# Fitting a minibinder to a betaproteobacterial transcriptional regulator

Let us begin with the surface the binder covered: a patch of helix and strand, where hydrophobic side chains lay among charged ones. It belongs to a transcriptional regulator from Betaproteobacteria, possibly a single domain of it.

The target: MRVSLLTMLSRNAKLEAMDLKTYLSGAGRGAASRLSREIGVSPVLISQWASDARPVPAERCPPIERATSGVVTCETLNPNEPWRRIPDSAWPNPQGRPVLDFAARANAEEAA

The starting binder, 68 residues long: MSVDEEELYRRLAEAIDNYDELRRIFRKYMGDSADFYLEQALAIKDKEEAVKQAYYAILSYIRRRERQ

Predicted starting complex, target first:
Amino acid sequence: MRVSLLTMLSRNAKLEAMDLKTYLSGAGRGAASRLSREIGVSPVLISQWASDARPVPAERCPPIERATSGVVTCETLNPNEPWRRIPDSAWPNPQGRPVLDFAARANAEEAA
Amino acid sequence: MSVDEEELYRRLAEAIDNYDELRRIFRKYMGDSADFYLEQALAIKDKEEAVKQAYYAILSYIRRRERQ
């Protein structure tokens, strides 16, 4: 067992995050269409996001996470946004509801 | 598009307990995106942190639009 992989898996053992492409493949026929209808975007956009042809806008990430029952996370959909979790027992991710932490981004930019 | 940052912070702090006024501020700067960021700010229980996050969210949105 490789040390760096084991360390990464151990750190993320509770979060088995899945990229959007893999989720759609595993969810079967019509998954992109169902997701499209649930979040209100065209299936073409879903396909573009899944293939990385277009980045997922931050505003679209939480609806996708909710629609996938927490399996596809905001951090996976758009890793460049400053996601943070706050307590929300109604959200399907046990770590809580995703929010954007703009204050942390501002502090990090100042330090850099 | 320019914004008085000190005035914006003050207005957000004054509006944090007034849903209609807070929503009006968010919609002024963010239009149709406002409800996403408003819902986020309202989910933060610490009012001082909620005001800070709302403030930086609006500034980030304005700066993003300047690049487009």

Every structure and binding verdict here came from modeling the interface, not from measurement.

At the start, the binder's third helix laid Phe36 against the target's Glu59, Pro62 and Leu100. Its fourth helix brought Tyr56, Ala57 and Ser60 against target Phe102. Each variant was made from the best design so far, the template, and compared with it.

## 1. Arginine 64 to histidine

We look first at arginine 64 to histidine, under which predicted binding held about level. Neither residue, on the fourth helix, made steady contact with the target. Elsewhere, binder Gln53 changed hydrogen-bond partners and binder Glu49 lost its salt bridge to target Arg84, at no evident net cost. The template stayed.

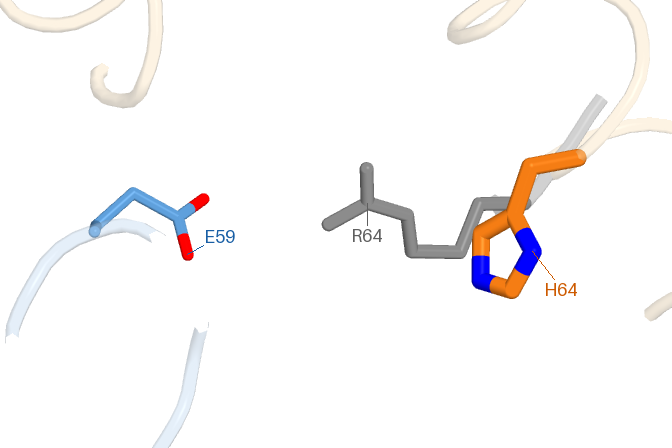
Arginine 64 to histidine near target Glu59, with the old side chain gray, the new one orange and target residues blue. These views use one predicted model apiece and draw its polar contacts as dashes; the text follows the consensus of the predictions, so the two can differ.

## 2. Tyrosine 56 to lysine

With tyrosine 56 to lysine, the binder was predicted to hold the target more firmly. The tyrosine had rested against target Phe102, Ala103 and Ala106; the lysine touched only Phe102. Meanwhile binder Phe36 reached target Trp83, and binder Tyr37 and Gln53 engaged Leu100, although salt bridges to target Arg84 and Arg97 disappeared. Perhaps a slimmer, flexible chain let the helices settle better. This became the template.

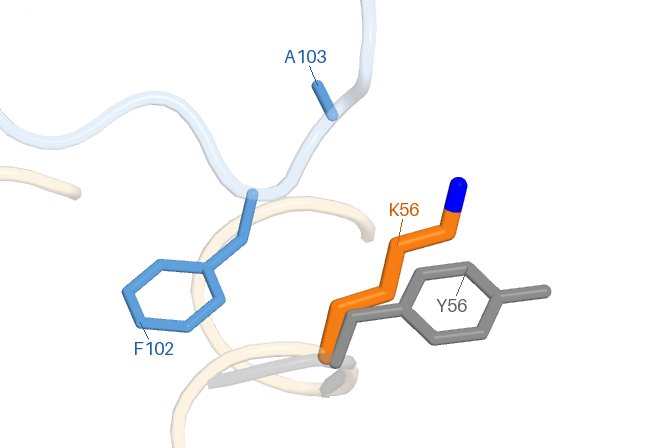
Tyrosine 56 to lysine by target Phe102 and Ala103, with the old binder laid onto the new pose.

## 3. Alanine 57 to arginine

Alanine 57 to arginine gave what was likely a far poorer binder. The alanine's methyl group had sat against target Phe102, and with arginine the model found no reliable binding position. A long, charged chain probably could not fit so close to the ring. Alanine stayed.

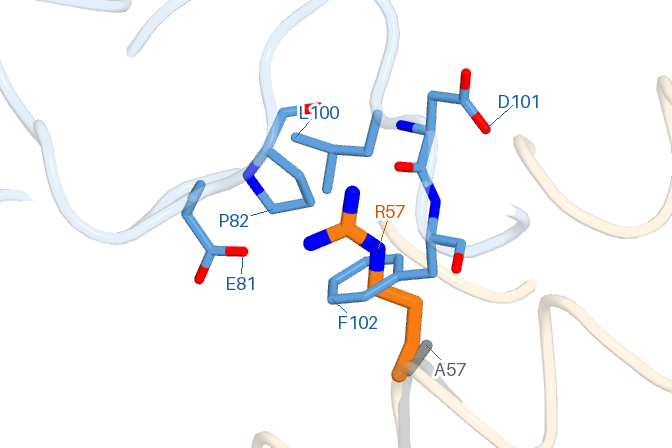
Alanine 57 to arginine, laid onto the earlier pose, near target Glu81, Leu100 and Phe102.

## 4. Alanine 43 to proline

Next came alanine 43 to proline, and predicted binding improved. Neither residue steadily touched the target at this stage, so contacts did not explain the gain. Proline restricts the backbone and may have steadied this loop between the third and fourth helices. It was carried forward.

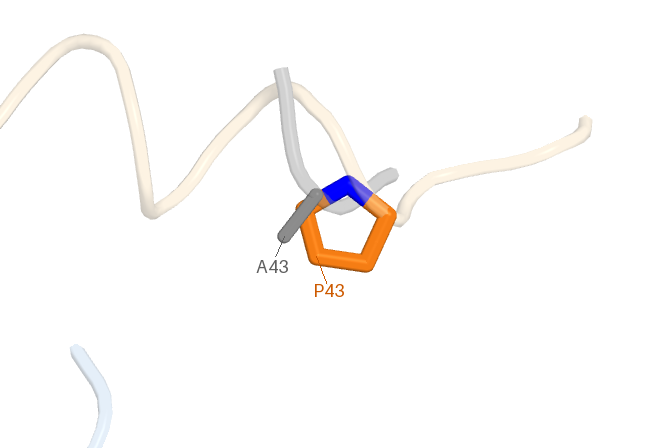
Alanine 43 to proline, with no target residue close enough to draw.

## 5. Serine 60 to threonine

With serine 60 to threonine, the modeled binder held on about as firmly. Both small hydroxyl side chains lay against target Phe102. Binder Lys56 gained contact with target Arg105, while binder Arg64 came near that same positive charge, possibly offsetting any benefit. The template kept serine.

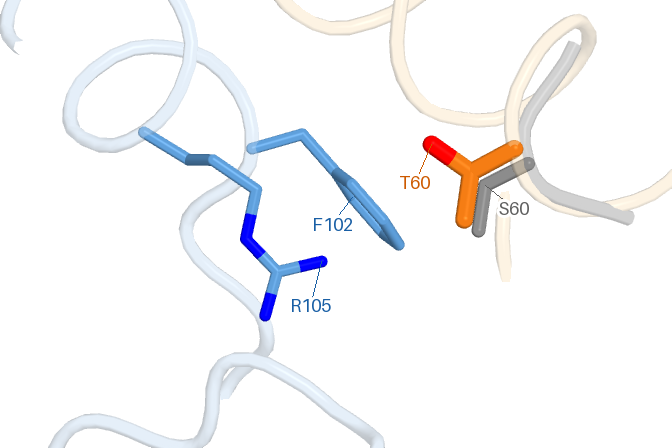
Serine 60 to threonine beside target Phe102 and Arg105.

## 6. Alanine 41 to isoleucine

Alanine 41 to isoleucine left a binder expected to be far weaker, with no dependable placement on the target. The alanine, on the third helix, had made no steady target contact. A bulkier, branched chain may have disturbed the binder's own packing. The substitution was dropped.

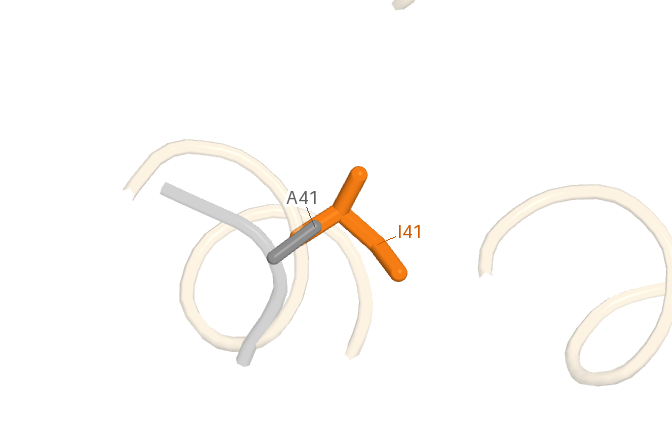
Alanine 41 to isoleucine, with no target residue within drawing range.

## 7. Methionine 1 to glutamine

For methionine 1 to glutamine, the prediction was much worse binding. The methionine, at the tip of the chain, had no lasting target contact, yet the variant could not be docked with confidence. The contacts offered no explanation, and methionine remained.

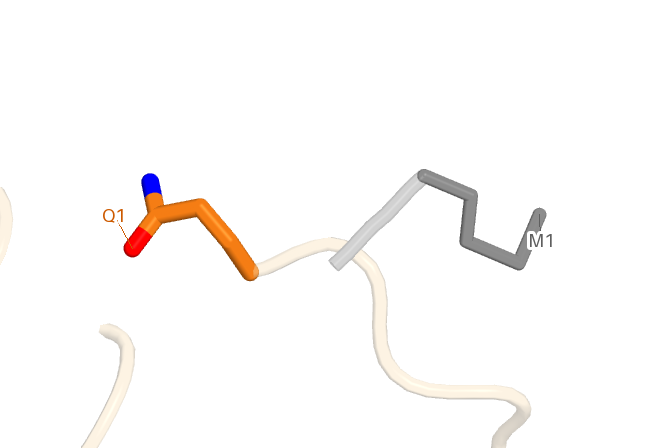
Methionine 1 to glutamine, laid onto the earlier pose, with no target residue near enough to show.

## 8. Arginine 27 to leucine and serine 33 to lysine

With arginine 27 to leucine and serine 33 to lysine, the binder was predicted to grip more firmly. Position 27, on the second helix, stayed clear of the target. On the third helix, Ser33 had hydrogen-bonded to target Glu59, and the positive lysine now formed a salt bridge with it.

The pose shifted too. Binder Tyr37 left target Glu81 and Leu100 to hydrogen-bond with Arg105, binder Phe36 left Trp83, and binder Glu39 regained its salt bridge to Arg97. The charge match at Glu59 was a plausible contributor, but neither substitution was tested alone. Both entered the template.

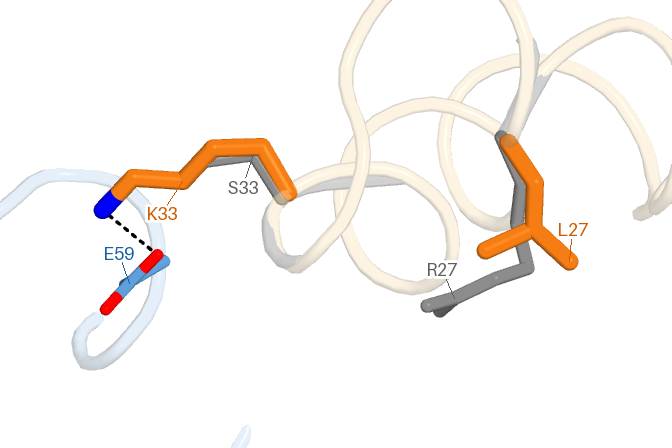
Serine 33 to lysine and arginine 27 to leucine, with target Glu59 drawn and the old binder laid onto the new pose.

## 9. Serine 60 to threonine

Serine 60 to threonine, on this template, made a likely far weaker binder. Notice that Ser60 now hydrogen-bonded to target Arg105 as well as touching Phe102. Threonine kept the ring contact but lost the bond, and binder Tyr37 also let go of Arg105. Threonine's extra methyl may have misdirected its hydroxyl, which would have mattered little in variant 5, where there was no such bond to lose. Serine stayed.

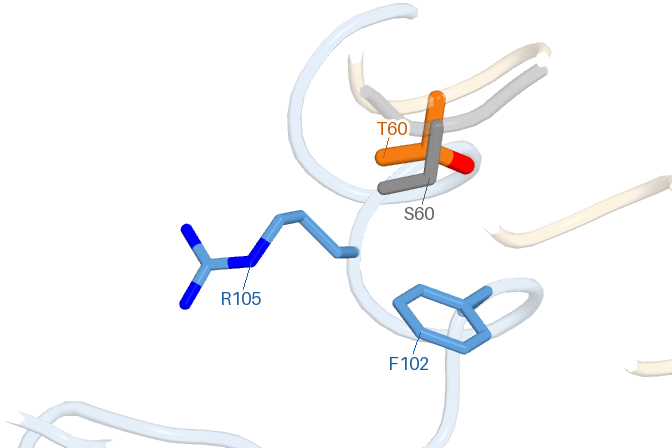
Serine 60 to threonine, shown with target Phe102 and Arg105.

## 10. Phenylalanine 36 to serine and arginine 64 to alanine

Then came phenylalanine 36 to serine with arginine 64 to alanine: predicted binding fell sharply, and no credible pose emerged. Phe36 had covered target Ala58, Glu59, Pro62 and Leu100. Arg64, unengaged in variant 1, had by now formed salt bridges with target Glu81 and Glu109, despite lying against the like-charged Arg105. Losing either the ring or the charge could have been responsible. Neither substitution was kept.

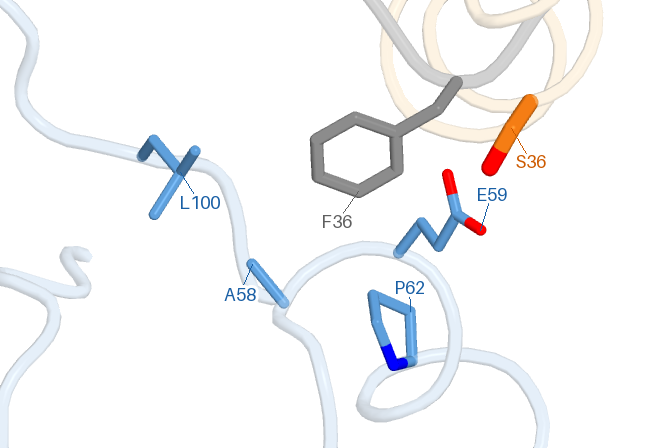
Phenylalanine 36 to serine, laid onto the earlier pose, by target Ala58, Glu59, Pro62 and Leu100.

## 11. Lysine 52 to glutamate

With lysine 52 to glutamate, the computed hold on the target strengthened. Neither residue touched the target steadily on this template, but binder Glu49, a helical turn away, recovered its salt bridge with target Arg84. Reversing the charge may have suited the approach to that arginine, or freed Glu49 from a competing lysine. This became the template.

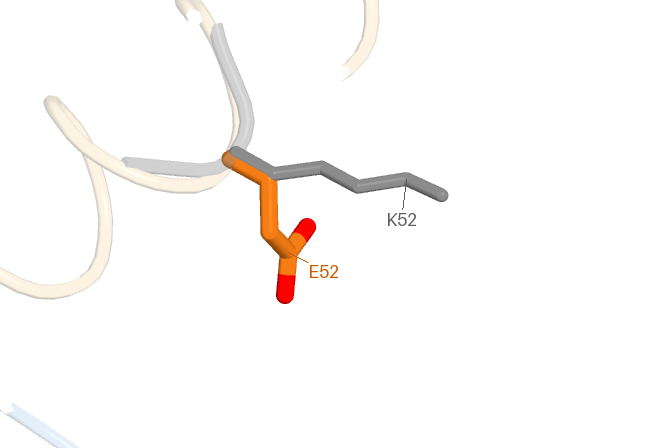
Lysine 52 to glutamate, with no target residue close enough to appear.

## 12. Tyrosine 19 to arginine and serine 60 to threonine

Tyrosine 19 to arginine with serine 60 to threonine was likely far poorer than the template. Position 19, on the second helix, made no steady target contact either way. Thr60 lacked the bond to target Arg105, binder Lys56 left Phe102, and binder Arg64 lost Glu81 and Arg105. The threonine was the natural suspect, though Arg19 was not tested alone. Both were discarded.

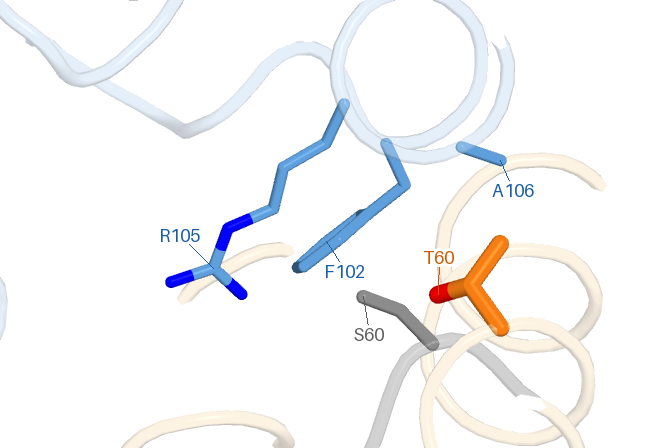
Serine 60 to threonine near target Phe102, Arg105 and Ala106.

## 13. Serine 60 to threonine and isoleucine 62 to valine

Pairing serine 60 to threonine with isoleucine 62 to valine lowered predicted binding greatly. Neither residue at 62 engaged the target. Position 60 again lost its bond to target Arg105, and although binder Lys56 gained Ala103, binder Arg64 and Arg67 shed contacts farther along the helix. Valine's own effect could not be separated, and the template stood.

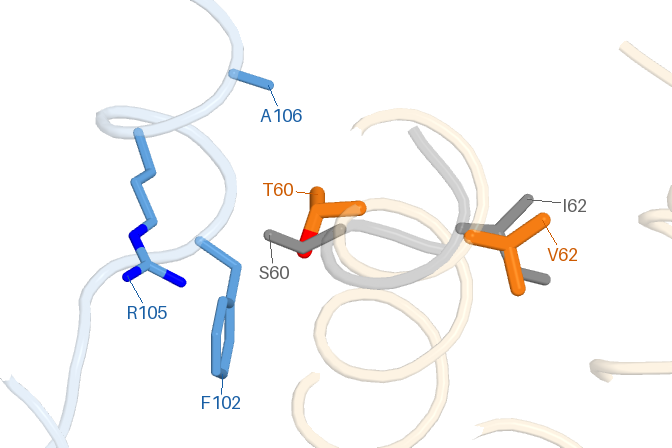
Serine 60 to threonine and isoleucine 62 to valine, with target Phe102, Arg105 and Ala106.

## 14. Serine 60 to threonine

With serine 60 to threonine alone, the binder was expected to hold far less firmly. The contact with target Phe102 survived, but binder positions 37, 60 and 64 all parted from Arg105, and binder Arg67 left Glu109. This substitution was therefore enough for a large predicted loss on the template shared with the previous two variants. Serine was retained.

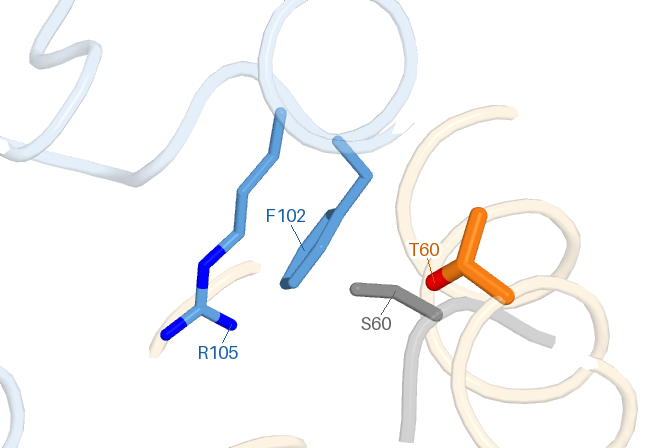
Serine 60 to threonine next to target Phe102 and Arg105.

## 15. Serine 2 to lysine and serine 60 to threonine

Serine 2 to lysine with serine 60 to threonine produced a likely much weaker binder. Position 2 had no steady target contact before or after. Thr60 missed target Arg105, and binder Arg67 slipped from Glu109. The lysine evidently did not make up for the threonine, and neither was adopted.

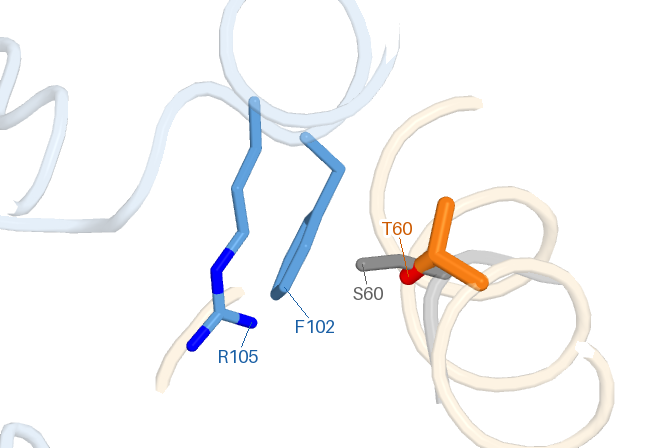
Serine 60 to threonine against target Phe102 and Arg105.

## 16. Glutamate 49 to alanine

Under glutamate 49 to alanine, predicted binding worsened greatly, and the model could not settle on a pose. Alanine could not replace the salt bridge to target Arg84, which may have become an anchor. Earlier templates had managed without that bridge, however, so the glutamate may also have served the binder's own helix. It stayed.

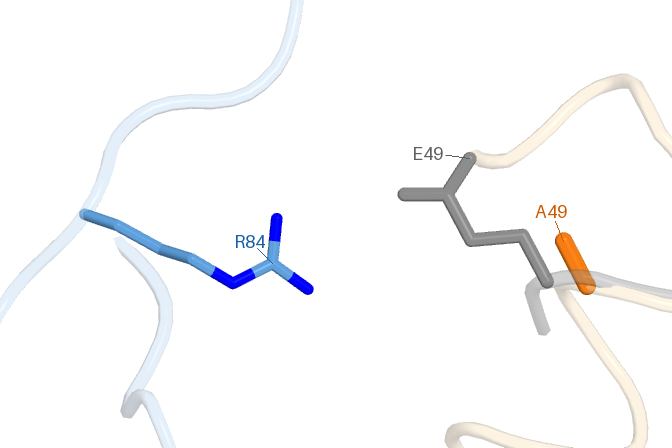
Glutamate 49 to alanine beside target Arg84.

## What this target wants from a binder

The best design was variant 11, predicted to bind far better than the start, with a confidently modeled interface. It carried Leu27, Lys33, Pro43, Glu52 and Lys56.

Its sequence: MSVDEEELYRRLAEAIDNYDELRRIFLKYMGDKADFYLEQALPIKDKEEAVEQAYKAILSYIRRRERQ

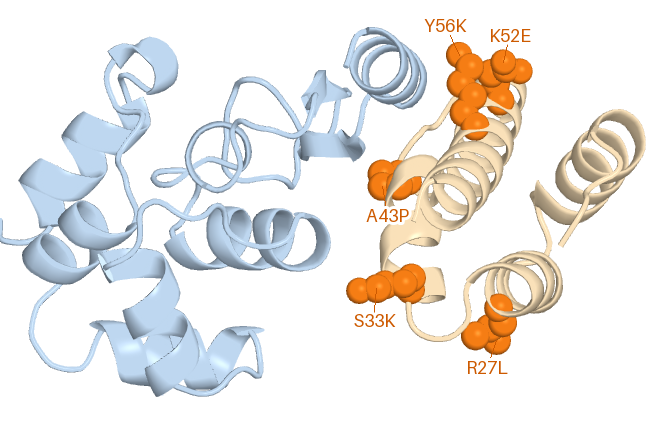
The final complex, with the target pale blue, the binder pale orange and side chains that differ from the start as orange spheres.

The predictions favored close packing around target Phe102, supplied by binder Tyr37, Gln40, Gln53, Lys56, Ala57 and Ser60. They preferred lysine to tyrosine at 56, small alanine to arginine at 57, and, in the final pose, serine at 60, sharing target Arg105 with Tyr37. Both binder glutamines hydrogen-bonded to the backbone of target Leu100. The best design also kept an aromatic ring at 36 over target Pro62 and Leu100, and a proline at 43 that ended up against Ile86 and Arg97.

Around this center, the models favored complementary charges: binder Lys33 for target Glu59, Glu39 for Arg97, Glu49 for Arg84 with Glu52 nearby, and Arg64 for Glu81 and Glu109. They argued against bulk at 41 or 57, threonine at 60 once the bond to Arg105 had formed, alanine at 49, and trimming Phe36 and Arg64 together. They also disfavored glutamine at position 1, for reasons the contacts did not reveal.